# Editing a minibinder against a response regulator receiver domain

The target was a response regulator receiver domain-containing protein from the Rhizobium/Agrobacterium group.

Target sequence: MENLKPCQKVLIVEDQYLIAMMIEDAVISAGFDVCGMAACRQDAVDLFDETDIALVDVNLRDSKTGPDIGAELAAAGKTVIFMTGNPE

Starting binder sequence: PPLTEEEIEEIVEEAKEIAKERFGIDPEEYEEIVEEAKEIAEEIEKNGTNIIVIPNPKEDPNSPKAIAARALRILYILLILKKKRQ

Here is the predicted structure of the unmutated complex.
């Protein structure tokens, strides 16, 4: 490897634009790259291979989309951070 | 190798500085979130899980304060993950 460690890429799964932009600012401020923002399942699936870490809002308008996306990414070995109103 | 308390405190101070500079947040209003971040760091060290759960504020998840708290939590967790990788 010519570089010691490549910058990790973060997928943001959030359907509220203002929240997605704030999350992006936090991700970049922490020194990560953002590979994309997805408000729906299809957009997220298209980015799975590029994703190292996913930030997933479980409070999407479609209540099953966030948890389903997160479960698929976790099963693929990706790091998943769920943002939820329930402590779990 | 686990993160030391000094390393965790450095991460906390970095996140507080970013929160003030980028989000206009008074970190003193969010000290409870600092303790949550420390607990999450311990869980990551102990369990090695690839799933992390960040709670949202209970009362109004879309208020400016709740959104700011979420950003602060994300900062803490990402900086912890960054430190553990290098």

All structures and binding outcomes described here were computed, and none was checked by experiment.

## Ile51Phe, Ala71Met, Leu75Tyr and Leu81Tyr

With Ile51Phe, Ala71Met, Leu75Tyr and Leu81Tyr, predicted affinity decreased sharply from that of the starting design. On the binder's third helix, Met71 reached target Ile23 and Tyr81 hydrogen-bonded to target Thr79. However, Phe51 on the binder's strand lost the snug fit against target Ala74 and Phe82, Tyr75 left target Ala26, and the first helix shed contacts. Together, the larger side chains probably crowded the interface. The starting design remained the current lead.

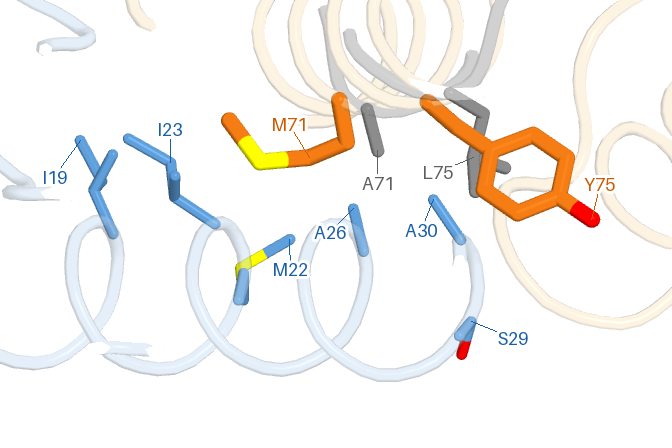
Leu75Tyr and Ala71Met, with old side chains in gray, new ones in orange, and target residues including Met22, Ile23 and Ala26 in blue. Here and below, any dashes link polar atoms that lie close in one sampled model; the text goes by what most predictions agree on, which may be fewer bonds.

## Phe23Trp and Arg70Leu

The candidate carrying Phe23Trp and Arg70Leu came out ahead in the prediction. On the binder's first helix, Trp23 still lay against target Met22 and Ala26 and added a hydrogen bond to Asp25, which a phenylalanine ring cannot donate. On the third helix, Leu70 gave up salt bridges to target Glu14 and Asp57, kept Met83 and gained Ile23. Nonpolar contact may have suited this site better than charge pairing, although neither edit was tested alone. This became the current lead.

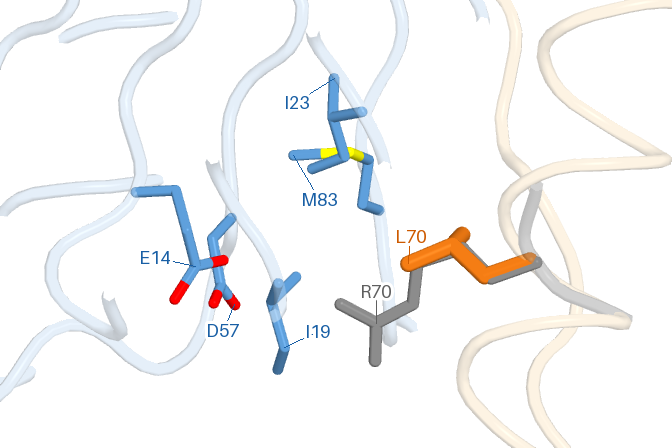
Arg70Leu beside target Glu14, Ile23, Asp57 and Met83.

## Trp23Phe, Asn56Asp and Asn62Tyr

After Trp23Phe, Asn56Asp and Asn62Tyr, computed binding went down. Binder position 23 lost its hydrogen bond to target Asp25. In the loop following the binder's strand, Asp56 placed a negative charge near target Asp57, and Tyr62 traded a hydrogen bond with target Gln16 for contact with Leu18. Repulsion and lost hydrogen bonds were both plausible costs, and the edits were dropped.

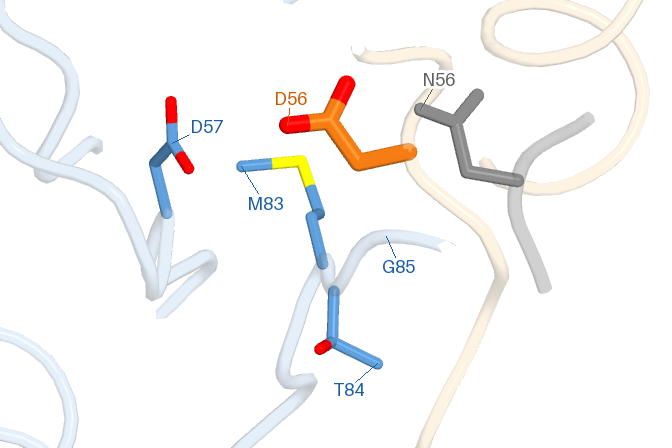
Asn56Asp near target Asp57, Met83, Thr84 and Gly85.

## Thr49Leu, Leu75Ala and Lys82Leu

Thr49Leu, Leu75Ala and Lys82Leu were together predicted to diminish binding. On the binder's third helix, the short Ala75 only grazed the target, where leucine had rested on Ser29 and Ala30. Binder Leu82 still met target Phe32 but lacked the amine that had bonded to the backbone of Ala30. Loop position 49 made no lasting contact either way, so the helix edits were the likelier cause. The current lead stood.

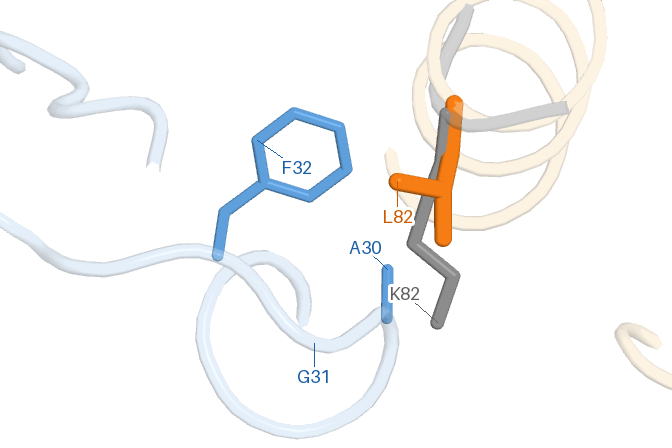
Lys82Leu with target Ala30, Gly31 and Phe32.

## Thr49Tyr and Asn56Gln

The loop edits Thr49Tyr and Asn56Gln left predicted affinity about the same. Binder Tyr49 found no stable partner, while Gln56 replaced packing against target Thr84 with a hydrogen bond between their backbones, which needs no particular side chain. New contacts from binder Val53 to target Pro87 and binder Lys58 to target Asn86 brought no evident benefit. Neither edit was kept.

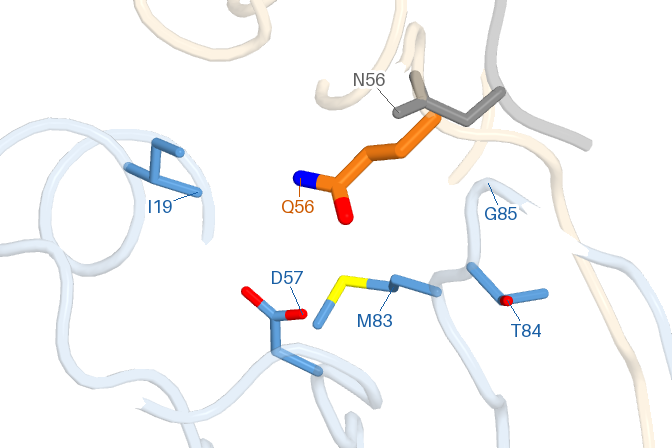
Asn56Gln alongside target Asp57, Met83 and Thr84.

## Ile18Val, Pro55Ala, Ile67Arg and Leu78Tyr

Combining Ile18Val, Pro55Ala, Ile67Arg and Leu78Tyr put the candidate far behind in the prediction. It could not be placed reliably on the target, so only the old contacts offered clues. Binder Ile18 and Pro55 had made little or no contact. On the third helix, however, Ile67 had covered target Ile19 and Met22, and Leu78 had nestled among target Val27, Ala30, Phe32 and Ile53. A charge and a bulky phenol may have fitted these nonpolar sites poorly. The candidate was discarded.

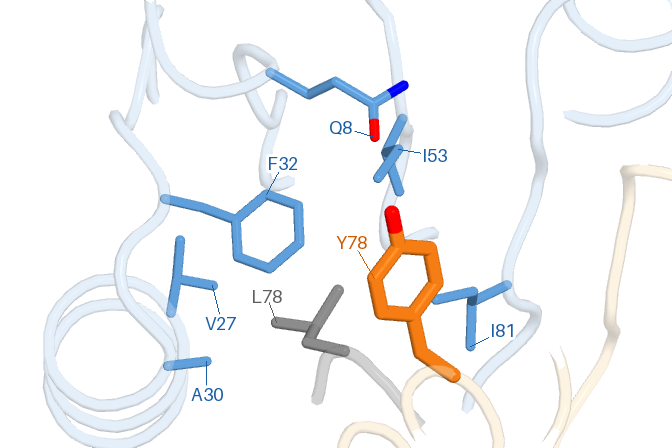
Leu78Tyr, superimposed on the earlier design's pose, among target Val27, Ala30, Phe32 and Ile53.

## Ile33Glu and Arg85Gln

With Ile33Glu and Arg85Gln, computed binding held roughly steady. Position 33, on the binder's second helix, had no persistent target contact before or after. At the end of the third helix, Gln85 lost the contact that arginine had made with target Gln8, suggesting that it contributed little. The current lead was retained.

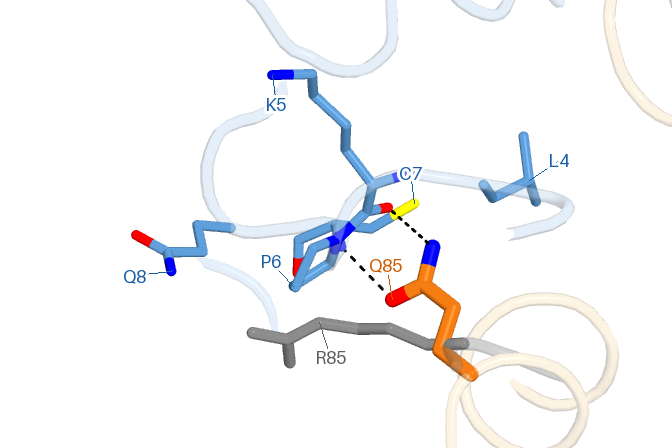
Arg85Gln next to target Lys5, Pro6 and Gln8.

## Asn50Gln, Ile52Phe and Pro55Glu

The candidate bearing Asn50Gln, Ile52Phe and Pro55Glu came out about level in the prediction. Binder positions 50 and 52, just before and within the strand, lost backbone hydrogen bonds that had paired them with target Val80 and Phe82. Further along the strand, Glu55 gained contact with target Pro87. The contacts did not explain why the losses cost so little. None of these edits was carried forward.

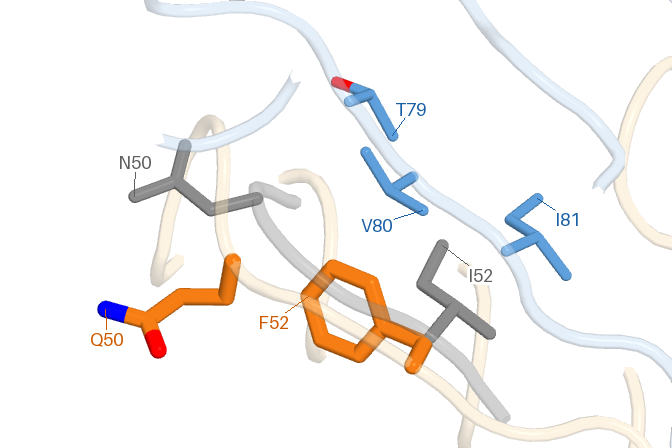
Ile52Phe and Asn50Gln opposite target Thr79, Val80 and Ile81.

## Ile54Leu and Lys82Arg

Ile54Leu and Lys82Arg made no appreciable difference to predicted affinity. On the binder's strand, Leu54 kept its hold on target Ile81 and Met83 and its backbone bond to Phe82. Binder Arg82, like lysine, lay along target Phe32 and donated a hydrogen bond to the Ala30 backbone. Both edits preserved the local chemistry, which probably explained the tolerance. The current lead stayed in place.

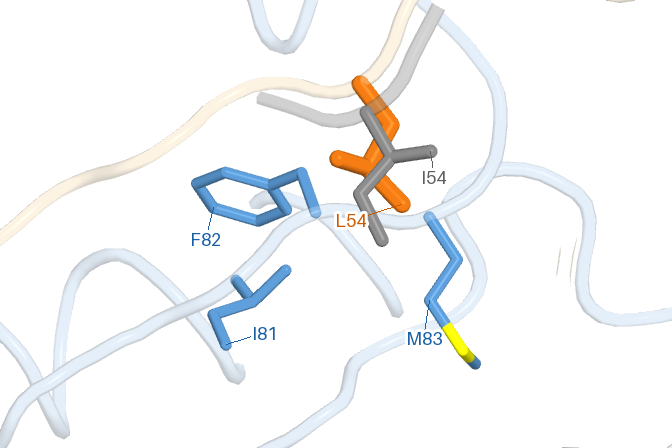
Ile54Leu against target Ile81, Phe82 and Met83.

## Ile18Ala, Ile51Val, Pro55Arg and Leu81Phe

Under Ile18Ala, Ile51Val, Pro55Arg and Leu81Phe, computed binding went down steeply. No trustworthy bound arrangement emerged. Of the binder residues replaced, only Ile51 had been firmly engaged, against target Ala74 and Phe82. Shortening it may have loosened the strand, but the other edits could also have disturbed the binder's fold or fit. All were set aside.

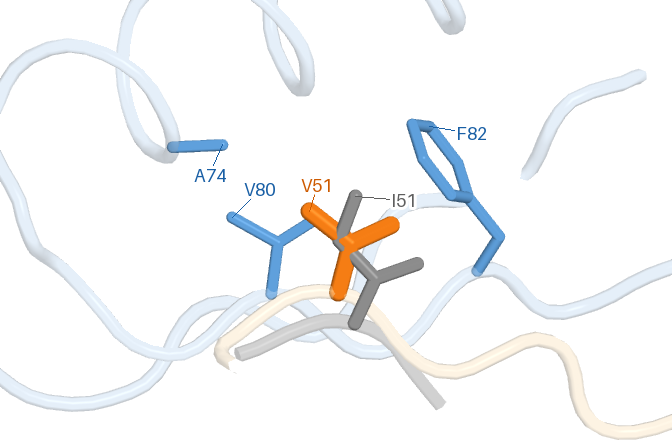
Ile51Val with target Ala74, Val80 and Phe82.

## Ile51Val, Ile54Val, Lys82Tyr and Arg85Glu

With Ile51Val, Ile54Val, Lys82Tyr and Arg85Glu, the modelled interface deteriorated greatly. Each valine on the binder's strand was one carbon short of isoleucine: Val51 no longer reached target Ala74, and Val54 lost target Met83, although its backbone pairing persisted. On the third helix, Tyr82 left target Ala30 and Phe32 for Pro6, and Glu85 had no regular partner. Thinner strand packing and the lost bond to target Ala30 may both have mattered. The current lead was unchanged.

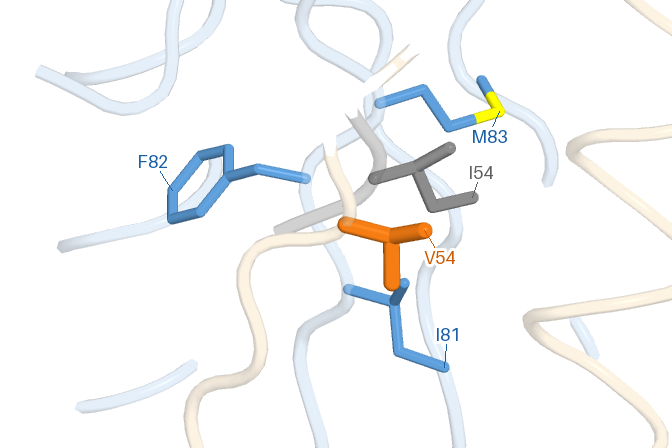
Ile54Val facing target Ile81, Phe82 and Met83.

## Glu43Lys, Glu45Asn, Val53Ile and Ile74Val

Glu43Lys, Glu45Asn, Val53Ile and Ile74Val were jointly predicted to boost binding. On the binder's strand, the longer Ile53 kept target Phe82 and extended to Pro87. On the third helix, the smaller Val74 retained target Ala26 and Leu55 while releasing Ile23. Positions 43 and 45, on the second helix, stayed outside the interface. Redistributing nonpolar bulk may have eased the fit, but no single edit could be credited. All four entered the current lead.

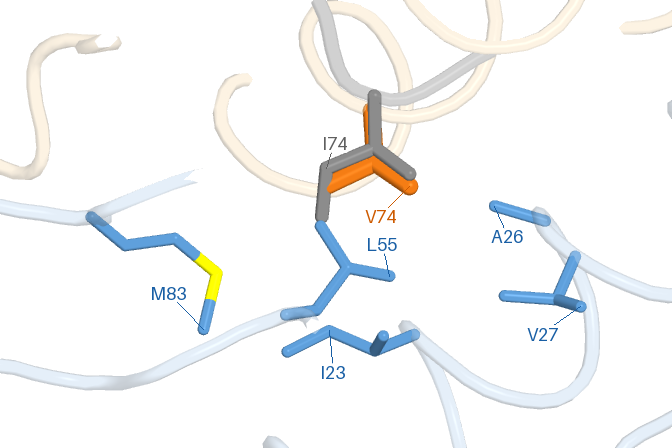
Ile74Val amid target Ile23, Ala26, Leu55 and Met83.

## Arg22Lys, Trp23Lys and Arg85Tyr

Following Arg22Lys, Trp23Lys and Arg85Tyr, predicted affinity decreased. Binder Lys22 preserved the salt bridge to target Asp25 but not the hydrogen bond to Ser29, and binder Lys23 kept none of the tryptophan's contacts. Binder Tyr85 exchanged bonds to target Lys5 and Pro6 for one to Thr79. Removing the aromatic cover from target Met22 and Ala26 seemed the likeliest cost, and the candidate was not adopted.

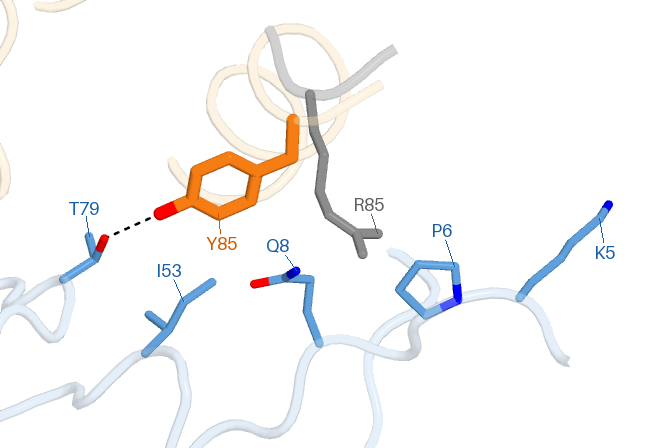
Arg85Tyr near target Lys5, Pro6, Gln8, Ile53 and Thr79.

## Glu42Lys, Thr49Ser and Pro61Glu

With Glu42Lys, Thr49Ser and Pro61Glu, the modelled interface improved. In the loop before the binder's third helix, Pro61 had merely brushed target Ile19, whereas Glu61 hydrogen-bonded to target Gln16, whose amide is a natural donor for a carboxylate. Nearby, binder Lys58 settled against target Asn59. Binder positions 42 and 49 made no sustained contact, so Glu61 offered the most direct explanation, though an unproven one. This candidate became the current lead.

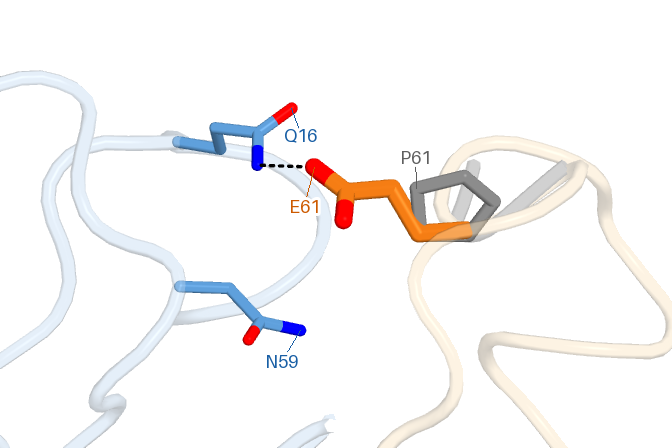
Pro61Glu beside target Gln16 and Asn59.

## Trp23Phe and Ile67Thr

The pair Trp23Phe and Ile67Thr came out behind in the prediction. Binder Phe23 again lacked the hydrogen bond to target Asp25, and its neighbour Arg22 lost the one to target Ser29. The smaller, more polar Thr67 on the binder kept target Ile19 and Met22 but let go of Leu18. Either edit could have been responsible, and neither was retained.

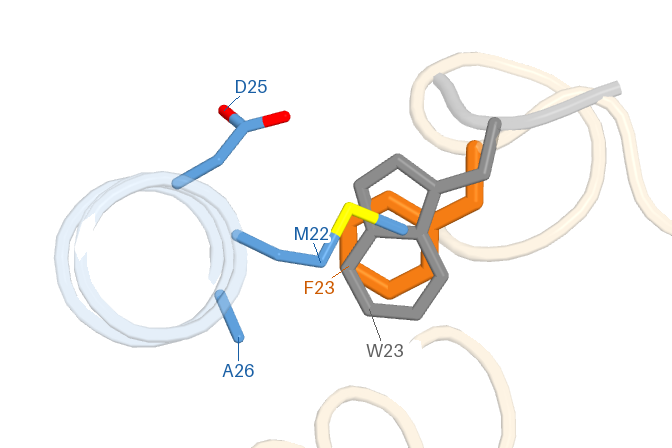
Trp23Phe over target Met22, Asp25 and Ala26.

## Glu61Thr and Leu70Phe

When Glu61Thr and Leu70Phe were introduced, computed binding went down. Target Gln16 lost its hydrogen bonds to both binder position 61 and binder Asn62. Binder Phe70 stayed on target Met83 but met Ile19 instead of Ile23. Threonine was probably too short to stand in for glutamate, and the rigid ring may have fitted less well than leucine. The current lead was kept.

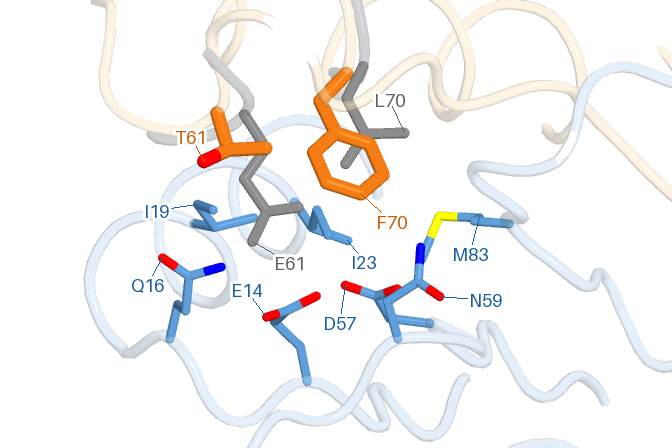
Leu70Phe and Glu61Thr with target Gln16, Ile19, Ile23 and Met83.

## Trp23Phe, Pro57Leu, Ile67Ala and Leu79Phe

Trp23Phe, Pro57Leu, Ile67Ala and Leu79Phe were predicted to diminish binding as a set. Binder positions 22 and 23 lost their polar links to target Asp25 and Ser29, and binder Ala67 reached only target Met22, giving up Leu18 and Ile19. The other edits apparently offered little compensation: Leu57 in the loop leaned on target Gly85, and Phe79 on the third helix touched target Ala30 as leucine had. The edits were dropped.

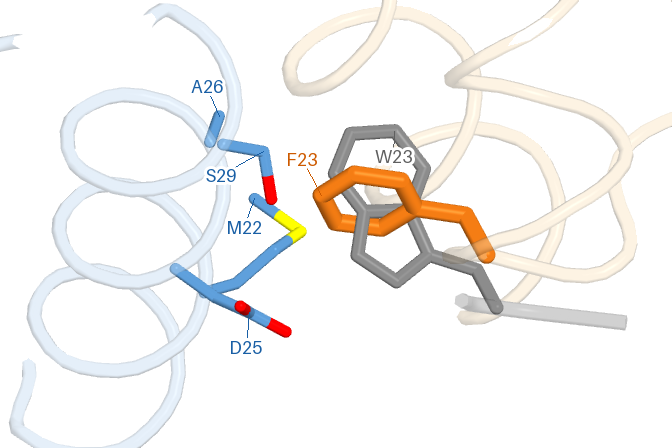
Trp23Phe alongside target Met22, Asp25, Ala26 and Ser29.

## Asn62Arg, Ile67Arg, Ala71Leu and Val74Leu

After Asn62Arg, Ile67Arg, Ala71Leu and Val74Leu, the modelled interface deteriorated. Binder positions 61 and 62 no longer bonded to target Gln16, and binder Arg67 lost target Leu18 and Ile19. Further along the third helix, Leu71 still met only target Met22, while Leu74 added target Ile23 and Met83. That extra packing apparently did not offset the losses, and the added bulk may have shifted the helix. The current lead stood.

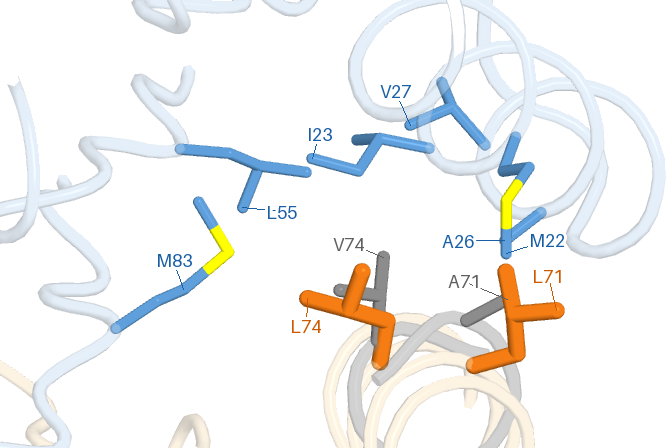
Val74Leu and Ala71Leu among target Met22, Ile23, Ala26, Leu55 and Met83.

## The resulting design

The best design overall was the candidate that added Glu42Lys, Thr49Ser and Pro61Glu to the previously retained Phe23Trp, Arg70Leu, Glu43Lys, Glu45Asn, Val53Ile and Ile74Val. It came out far ahead of the starting design in the prediction, with a confidently modelled interface.

Final binder sequence: PPLTEEEIEEIVEEAKEIAKERWGIDPEEYEEIVEEAKEIAKKINKNGSNIIIIPNPKEDENSPKAIAALALRVLYILLILKKKRQ

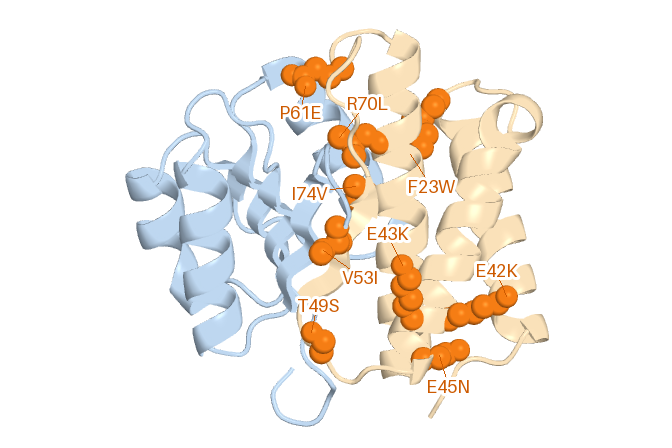
The whole final complex, with the target in pale blue, the binder in pale orange, and side chains that differ from the start as orange spheres.

## What this target wanted from a binder

The predictions favored a nonpolar helix and a paired strand, bordered by hydrogen bonds. Because edits always came in groups, the preferences at individual positions remained inferences.

On the binder's third helix, the favored side chains were aliphatic: Ile67 over target Leu18, Ile19 and Met22; Leu70 against target Ile23 and Met83; and Leu75 and Leu78 around target Ala30. The compact Ala71 and Val74 lay between them. Position 82 suited a long hydrogen-bond donor, lysine or arginine, for the backbone of target Ala30.

The binder's strand paired with the target backbone from Val80 to Thr84, with isoleucines at positions 51 to 54. Position 51 appeared the most sensitive, since every candidate that altered it came out far behind in the prediction, whereas position 54 accepted leucine.

At the edges, the predictions favored binder Arg22 and Trp23 for target Asp25, and binder Glu61 and Asn62 for target Gln16. They disfavored candidates with a charged or smaller residue at binder position 67, extra bulk at 71 or 78, a replacement for Trp23, or an acid at 56 beside target Asp57.